# Mutating a nanobody against a RidA family protein

The target is a RidA family protein from Xanthomonadales.

Target sequence: MSRHLFLVAALAAMSGCASTALQPERTCFHSMEQLEQDIGFCQAVRSGNTLHVSGVSAGGTMDSAVRSVYARLDEILEANGLSSANVVRETVFATDLDAFIENKSIRREFYGTSLPAASWVQVQRLYLPSYVVEVELTAEYAK

Starting nanobody (VHH), numbered sequentially along the chain: DVQLQASGGGSVQAGGSLRLSCVASQNVFSKRMVGWYRQVPGSQRERVALIMFGKPIYAGSVEGRFTISRDNAKNSIYLQMNNLKPEDSAVYYCRARSERIYWGQGTQVTVSS

Folding the sequences together gives this model.
Amino acid sequence: MSRHLFLVAALAAMSGCASTALQPERTCFHSMEQLEQDIGFCQAVRSGNTLHVSGVSAGGTMDSAVRSVYARLDEILEANGLSSANVVRETVFATDLDAFIENKSIRREFYGTSLPAASWVQVQRLYLPSYVVEVELTAEYAK
Amino acid sequence: DVQLQASGGGSVQAGGSLRLSCVASQNVFSKRMVGWYRQVPGSQRERVALIMFGKPIYAGSVEGRFTISRDNAKNSIYLQMNNLKPEDSAVYYCRARSERIYWGQGTQVTVSS
Repeated sequence: MSRHLFLVAALAAMSGCASTALQPERTCFHSMEQLEQDIGFCQAVRSGNTLHVSGVSAGGTMDSAVRSVYARLDEILEANGLSSANVVRETVFATDLDAFIENKSIRREFYGTSLPAASWVQVQRLYLPSYVVEVELTAEYAK
Repeated sequence: DVQLQASGGGSVQAGGSLRLSCVASQNVFSKRMVGWYRQVPGSQRERVALIMFGKPIYAGSVEGRFTISRDNAKNSIYLQMNNLKPEDSAVYYCRARSERIYWGQGTQVTVSS
């Protein structure tokens, strides 16, 4: 009486078992494609009828940084067929929130009469130490 | 519809000056964000000078050399370009943002060494 000992090599689970059903349609927009790919982000992602805009940052004085950020956000929105009128959510990150608040009229000029939901918060640090403000947006396409 | 007409480009030696003009068919320069962009073939269009909430901002490469101005009575904006450098050579576009975004057709600036 001898029982055979079978060594069963377990094959690794198939790498292709990802579900493809019901995933949202997604499109990545790059402004600086090589840099964004190296870091691992899109400047904006369209998911269905929504555009998610990655935070745009600037350094220097708060006045110049806020002007630069909103000018850049306007360019990104335009490149995606939108304007500030399509923005429904804004989040502001500032290393000096009082300085940002002193410059809020620049932001108001950007939005005009189409006001978003908004949060403004102070943070200790942004991606680069020289950055003083970062703004991210969510926008919606018209039906 | 709104038309933007840019002019004043040309060829100039390094250290020279040019003044660009942009005339709108309607009053679109009195609001929001108006200014100048430039593009070198094969590159993305870049911001040069912008008036936002009554204050100009400039690209770092042109600050102190270029001056943007506005004449609302003439529906016009201008770009005074002093101490021009070969790297300033590009097509310059005016842009106005009100409810919509309007672009001029561009004017060529060529700066020789």

All structures and binding effects here are computed from predicted models of the interface, and none is measured.

## Round 1

The nanobody mutations M52E+F53L+I57Y give a predicted loss. In the starting design's CDR2, Met52 rests on target Arg67, Tyr70 and Ile106, Phe53 on target Ser105 and Glu109, and Ile57 on target Arg67. The variant cannot be placed reliably, but a charged glutamate plausibly suits Met52's partly hydrophobic site poorly.

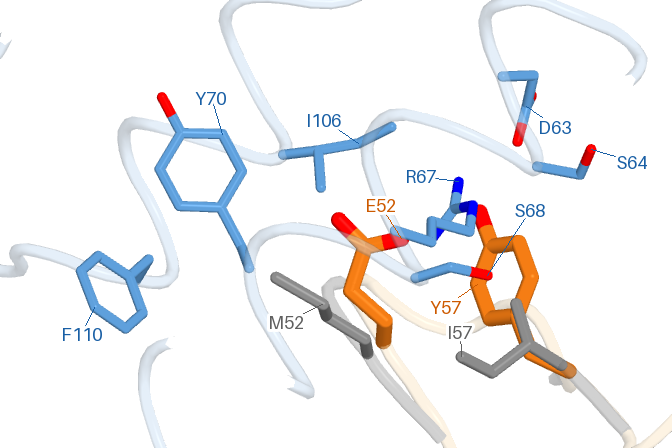
M52E and I57Y overlaid on the earlier pose near target Arg67, Tyr70 and Ile106, with old side chains gray, new ones orange and target residues blue. These views use one predicted model apiece and draw its polar contacts as dashes; the discussion ignores those that don't recur across predictions.

## Round 2

With K31R+K55R+R97Y, computed binding goes down. The starting Lys55 forms a salt bridge with target Asp63, while Arg97 pairs with target Asp74 and hydrogen-bonds to target Ser84. Tyrosine lacks that positive charge, a possible cause, though the new contacts are uncertain.

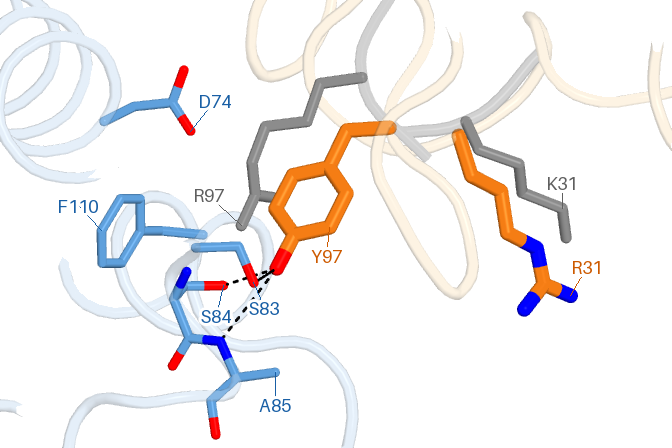
R97Y and K31R with target Asp74, Ser84 and Phe110.

## Round 3

M52L+I57L is computed to be unfavorable. Both original side chains lean on target Arg67, and the variant has no dependable binding mode. Leucine preserves their hydrophobicity, so shape may matter too.

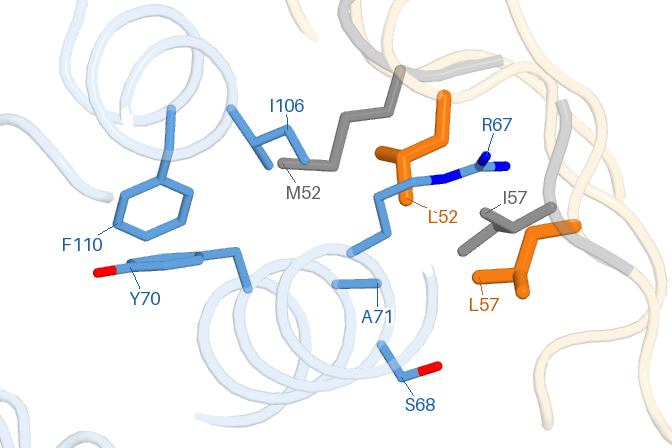
M52L and I57L with target Arg67, Tyr70 and Ile106.

## Round 4

Predicted affinity decreases with F53I+K55R+R95Y. Arg95 in CDR3 forms salt bridges with target Asp74 and Glu78, which tyrosine cannot reproduce. That may contribute, but the variant's placement is unresolved and the other mutations could share responsibility.

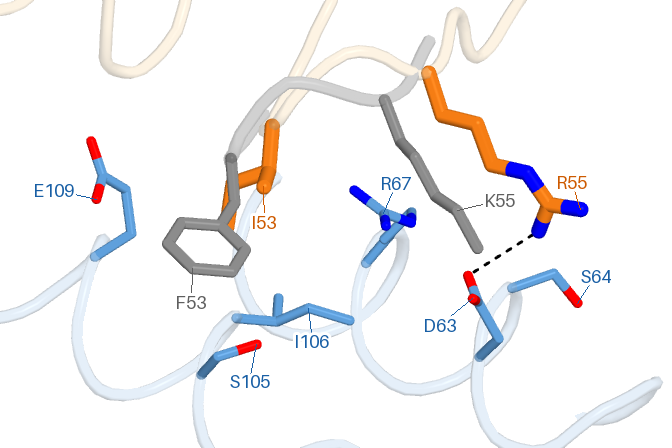
F53I and K55R with target Asp63, Arg67 and Glu109.

## Round 5

M52F+R97N brings a predicted loss. A rigid ring replaces the methionine beside target Tyr70, and a short neutral amide replaces the arginine paired with target Asp74. No trustworthy complex emerges to suggest which matters more.

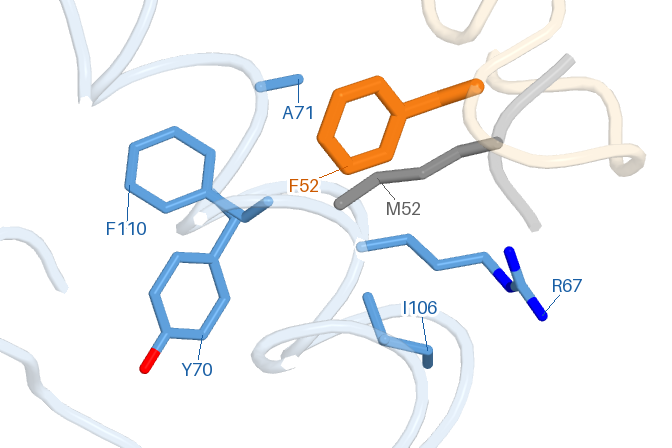
M52F with target Arg67, Tyr70 and Ile106.

## Round 6

Computed binding goes down for R32Y+K55Y, leaving the starting design as the current lead. There, Arg32 lies against target Glu109 and Lys55 pairs with target Asp63. The new geometry is uncertain, but removing positive charges near these acids may be costly.

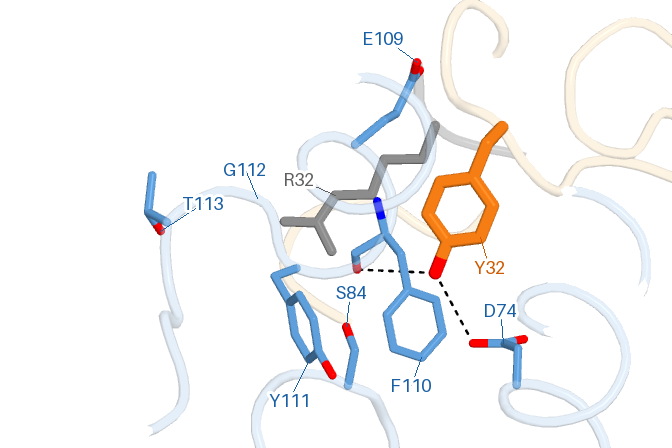
R32Y with target Glu109, Phe110 and Thr113.

## Round 7

F53Y+S98T yields a predicted gain and becomes the current lead. Tyr53 still touches target Ser105, now meets target Ile106, and trades packing on target Glu109 for a backbone hydrogen bond. Nanobody Met33 and Leu50 settle against target Ala71, while nanobody Arg32 leaves target Glu109. Position 98 makes no lasting contact before or after, so Tyr53 seems the likelier contributor, although it is not tested alone.

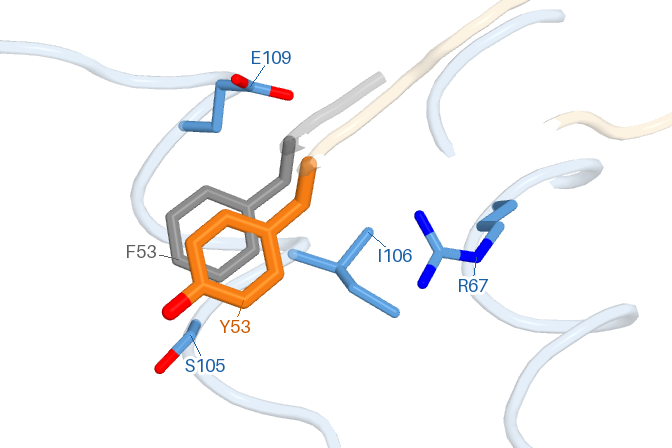
F53Y with target Ser105, Ile106 and Glu109.

## Round 8

Predicted affinity decreases sharply with M52R+Y53V+I101T. In the current lead, Met52 nestles among target Arg67, Tyr70, Ile106 and Phe110, where an arginine might suffer both burial and repulsion. The smaller Val53 and Thr101 could also give up packing on target Ile106 and Glu78, respectively. The variant is too poorly placed to confirm either idea.

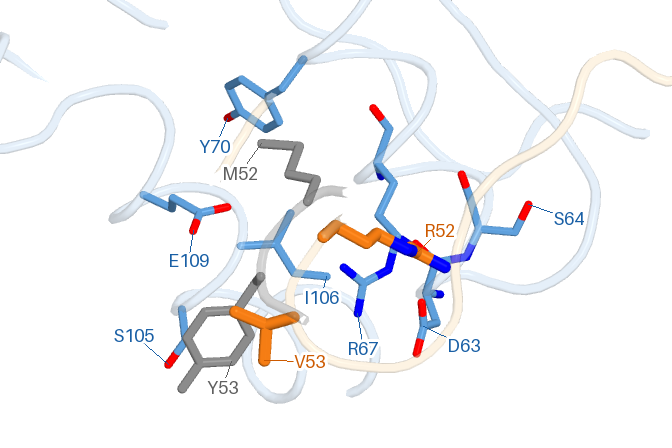
M52R and Y53V overlaid on the earlier pose near target Arg67, Tyr70 and Ile106.

## Round 9

M52F+Y53A+R97K produces a large predicted gain and is carried forward as the current lead. Phe52 keeps methionine's contacts with target Arg67, Tyr70 and Ile106, and touches target Glu109 instead of Phe110. Ala53 adds a backbone hydrogen bond to target Arg67.

Lys97 loses the salt bridge to target Asp74 but still lies against it. It retains hydrogen bonds to target Ser84 and the backbone of target Phe110, and now packs against the latter. Nanobody Glu99 gains hydrogen bonding to target Thr113.

Since M52F also appears in round 5's loss, context seems important: a small neighbor may make room for the ring, or position 97 may need a long, positive side chain.

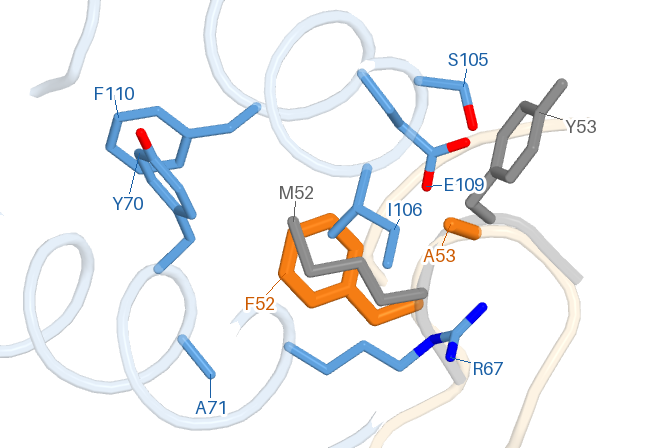
M52F and Y53A with target Arg67, Tyr70, Ile106 and Glu109.

## Round 10

K31N+M33R+A53E is computed to be strongly unfavorable. Met33 in CDR1 covers target Ala71 and Asp74, and Ala53 sits by target Glu109. Arginine may crowd the first site and glutamate may be repelled at the second, though no reliable structure shows this.

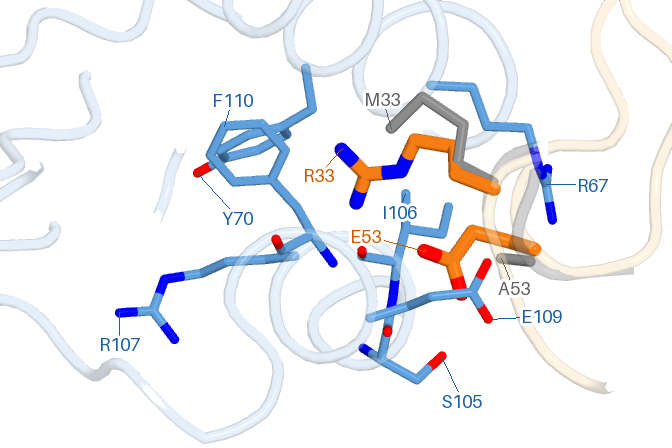
A53E and M33R overlaid on the earlier pose near target Tyr70, Ile106 and Glu109.

## Round 11

With K31H+I57Y, computed binding goes down steeply. Position 31 only grazes target Glu109 in either form. Tyr57 contacts target Ser68 instead of Arg67, and nanobody Ala53 loses its backbone bond to target Arg67, suggesting that the larger ring unsettles CDR2.

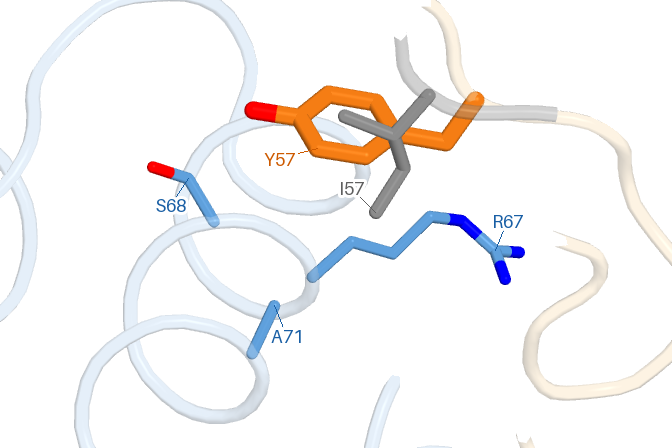
I57Y with target Arg67, Ser68 and Ala71.

## Round 12

F52Y+K55Q+E99Q gives a predicted loss. Tyr52 preserves the ring's packing and adds a hydrogen bond to the backbone of target Ile106. However, Gln55 lacks the salt bridge to target Asp63, and Gln99 loses the bond to the backbone of target Thr113. These losses may outweigh both the new bond and the removal of a like charge beside target Arg67.

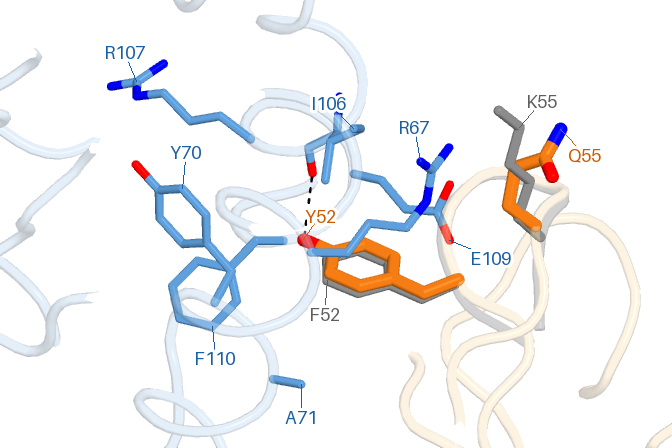
F52Y and K55Q with target Arg67, Tyr70 and Ile106.

## Round 13

A large predicted loss follows K31N+F52L+A53F. The ring against target Tyr70 is removed, and another replaces the compact alanine beside target Ile106. This redistribution of bulk may fit poorly, but the variant's contacts cannot be established.

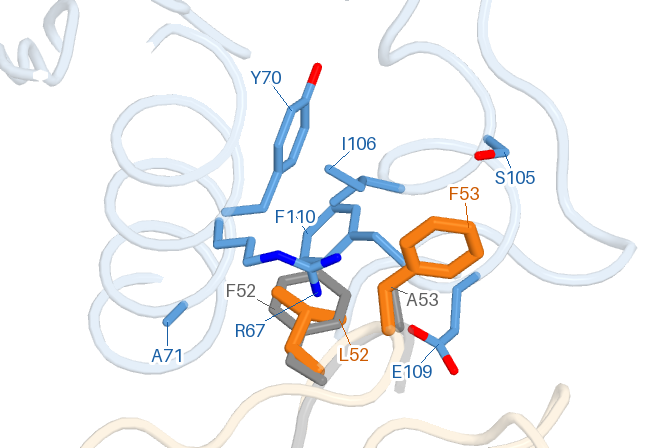
F52L and A53F with target Tyr70, Ile106 and Glu109.

## Round 14

F52I+E99T leaves predicted affinity about the same, and the current lead stays. Ile52 keeps target Arg67 and Ile106, exchanging target Tyr70 and Glu109 for Ala71. Thr99 no longer bonds to target Thr113. New packing by nanobody Met33 on target Phe110, and by nanobody Arg47 and Leu50 on target Ala71, may compensate.

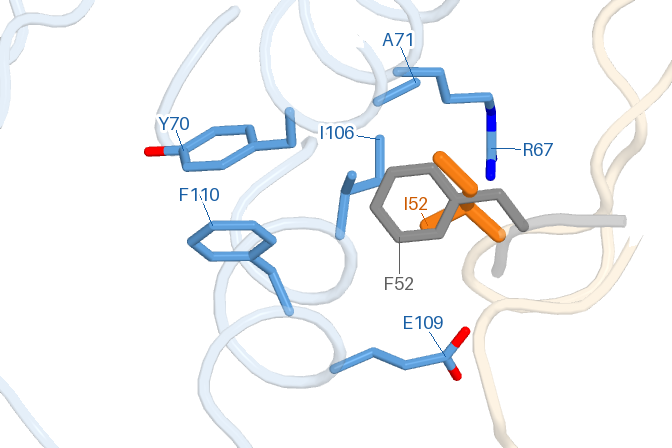
F52I with target Arg67, Tyr70, Ala71 and Ile106.

## Round 15

Predicted affinity decreases greatly with A53N+K97F+E99S. Asn53 adds hydrogen bonds to target Ser105 and Glu109, and nanobody Arg32 gains bonds too. But Phe97 abandons lysine's contacts with target Asp74, Ser84 and Phe110 for target Ser83, while Ser99 lets go of target Thr113. The new bonds apparently cannot replace that CDR3 anchoring.

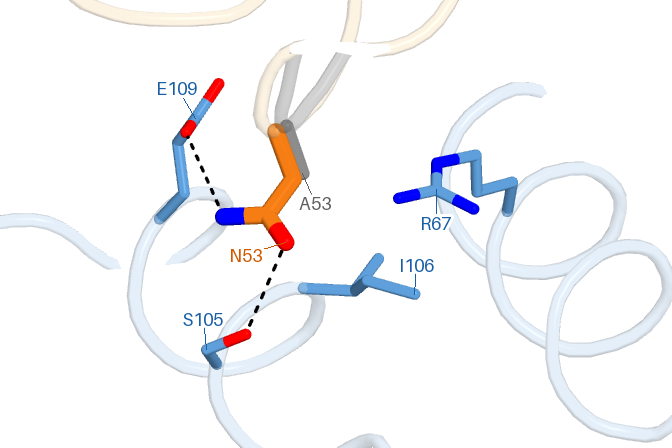
A53N with target Ser105, Ile106 and Glu109.

## Round 16

L50S+F52R is computed to be highly unfavorable. Leu50 only brushes target Ala71, whereas Phe52 fills the site between target Arg67, Tyr70 and Ile106. No credible binding mode is found, but rounds 1 and 8 also fit the idea that this site tolerates charge poorly.

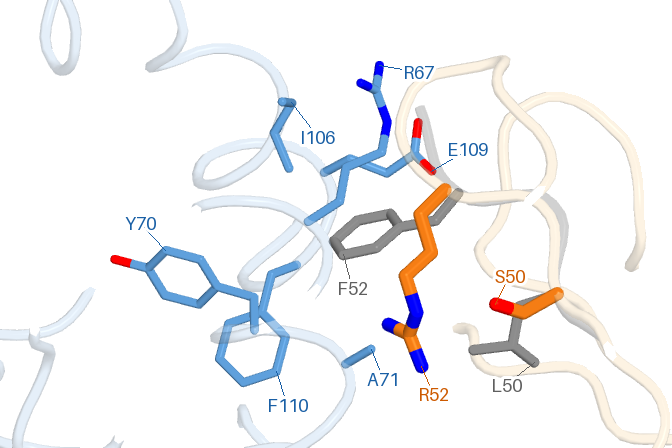
F52R and L50S overlaid on the earlier pose near target Arg67, Tyr70 and Ala71.

## Round 17

Computed binding goes down with K55P+I57L+R95Q. Leu57 still touches target Arg67, but Pro55 cannot pair with target Asp63. Gln95 offers a hydrogen bond to target Glu78 in place of salt bridges to target Asp74 and Glu78, and nanobody Tyr37 shifts from target Glu75 to Glu78. Lost charge pairing is a plausible explanation.

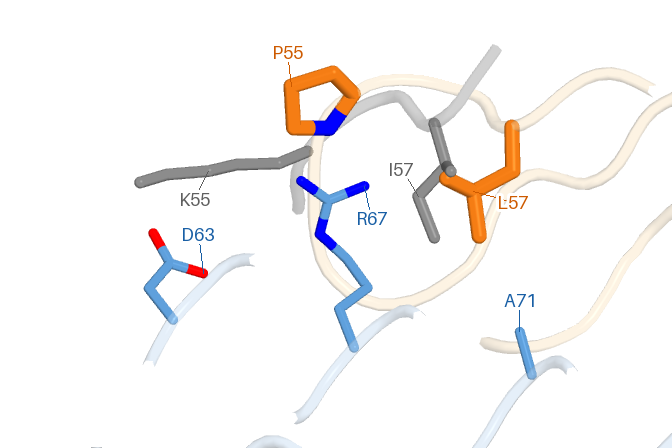
K55P and I57L with target Asp63, Arg67 and Ala71.

## Round 18

F52M+A53F, which restores the starting residues at both positions, causes a large predicted loss. Met52 misses target Tyr70 and Glu109. Phe53 adds packing on target Ser105 and Glu109 but lacks alanine's backbone bond to target Arg67. This supports the Phe52 and Ala53 combination without separating its members.

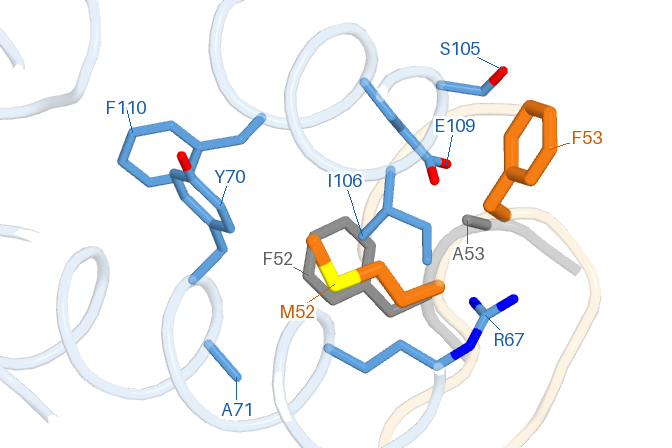
F52M and A53F with target Arg67, Tyr70, Ser105 and Glu109.

## The final design and what the predictions favor

The best design comes from round 9 and carries M52F+F53A+R97K+S98T relative to the start. Its computed binding is far better, although the modelled interface is only moderately certain.

Final sequence: DVQLQASGGGSVQAGGSLRLSCVASQNVFSKRMVGWYRQVPGSQRERVALIFAGKPIYAGSVEGRFTISRDNAKNSIYLQMNNLKPEDSAVYYCRAKTERIYWGQGTQVTVSS

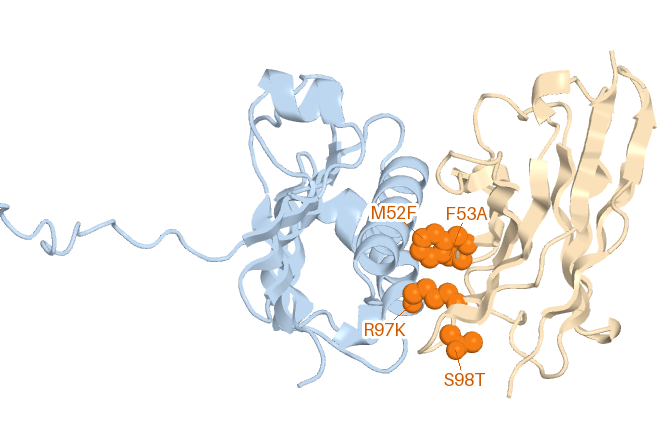
The whole final complex, with the target pale blue, the nanobody pale orange and side chains that differ from the start as orange spheres.

Every round combines mutations, so preferences at single positions are inferences. In CDR2, the predictions favor a hydrophobic residue at 52 against target Arg67, Tyr70 and Ile106, next to a small Ala53 whose backbone bonds to target Arg67 and Glu109. Phenylalanine suits position 52, and isoleucine is comparable alongside E99T.

They also favor positive side chains facing the target's helical acids: Lys55 at target Asp63, Arg95 at target Asp74 and Glu78, and lysine or arginine at 97 near target Asp74 and Ser84. Nanobody Met33, Ile57 and Ile101 supply nonpolar packing, while Glu99 appears replaceable. Framework residues Tyr37 and Arg47 engage target Glu75, and framework Trp103 engages target Glu78, though none is tested by mutation.

The predictions argue against charge at nanobody position 52, bulk or negative charge in place of Ala53, tyrosine at 57, and neutral replacements at 55, 95 or 97.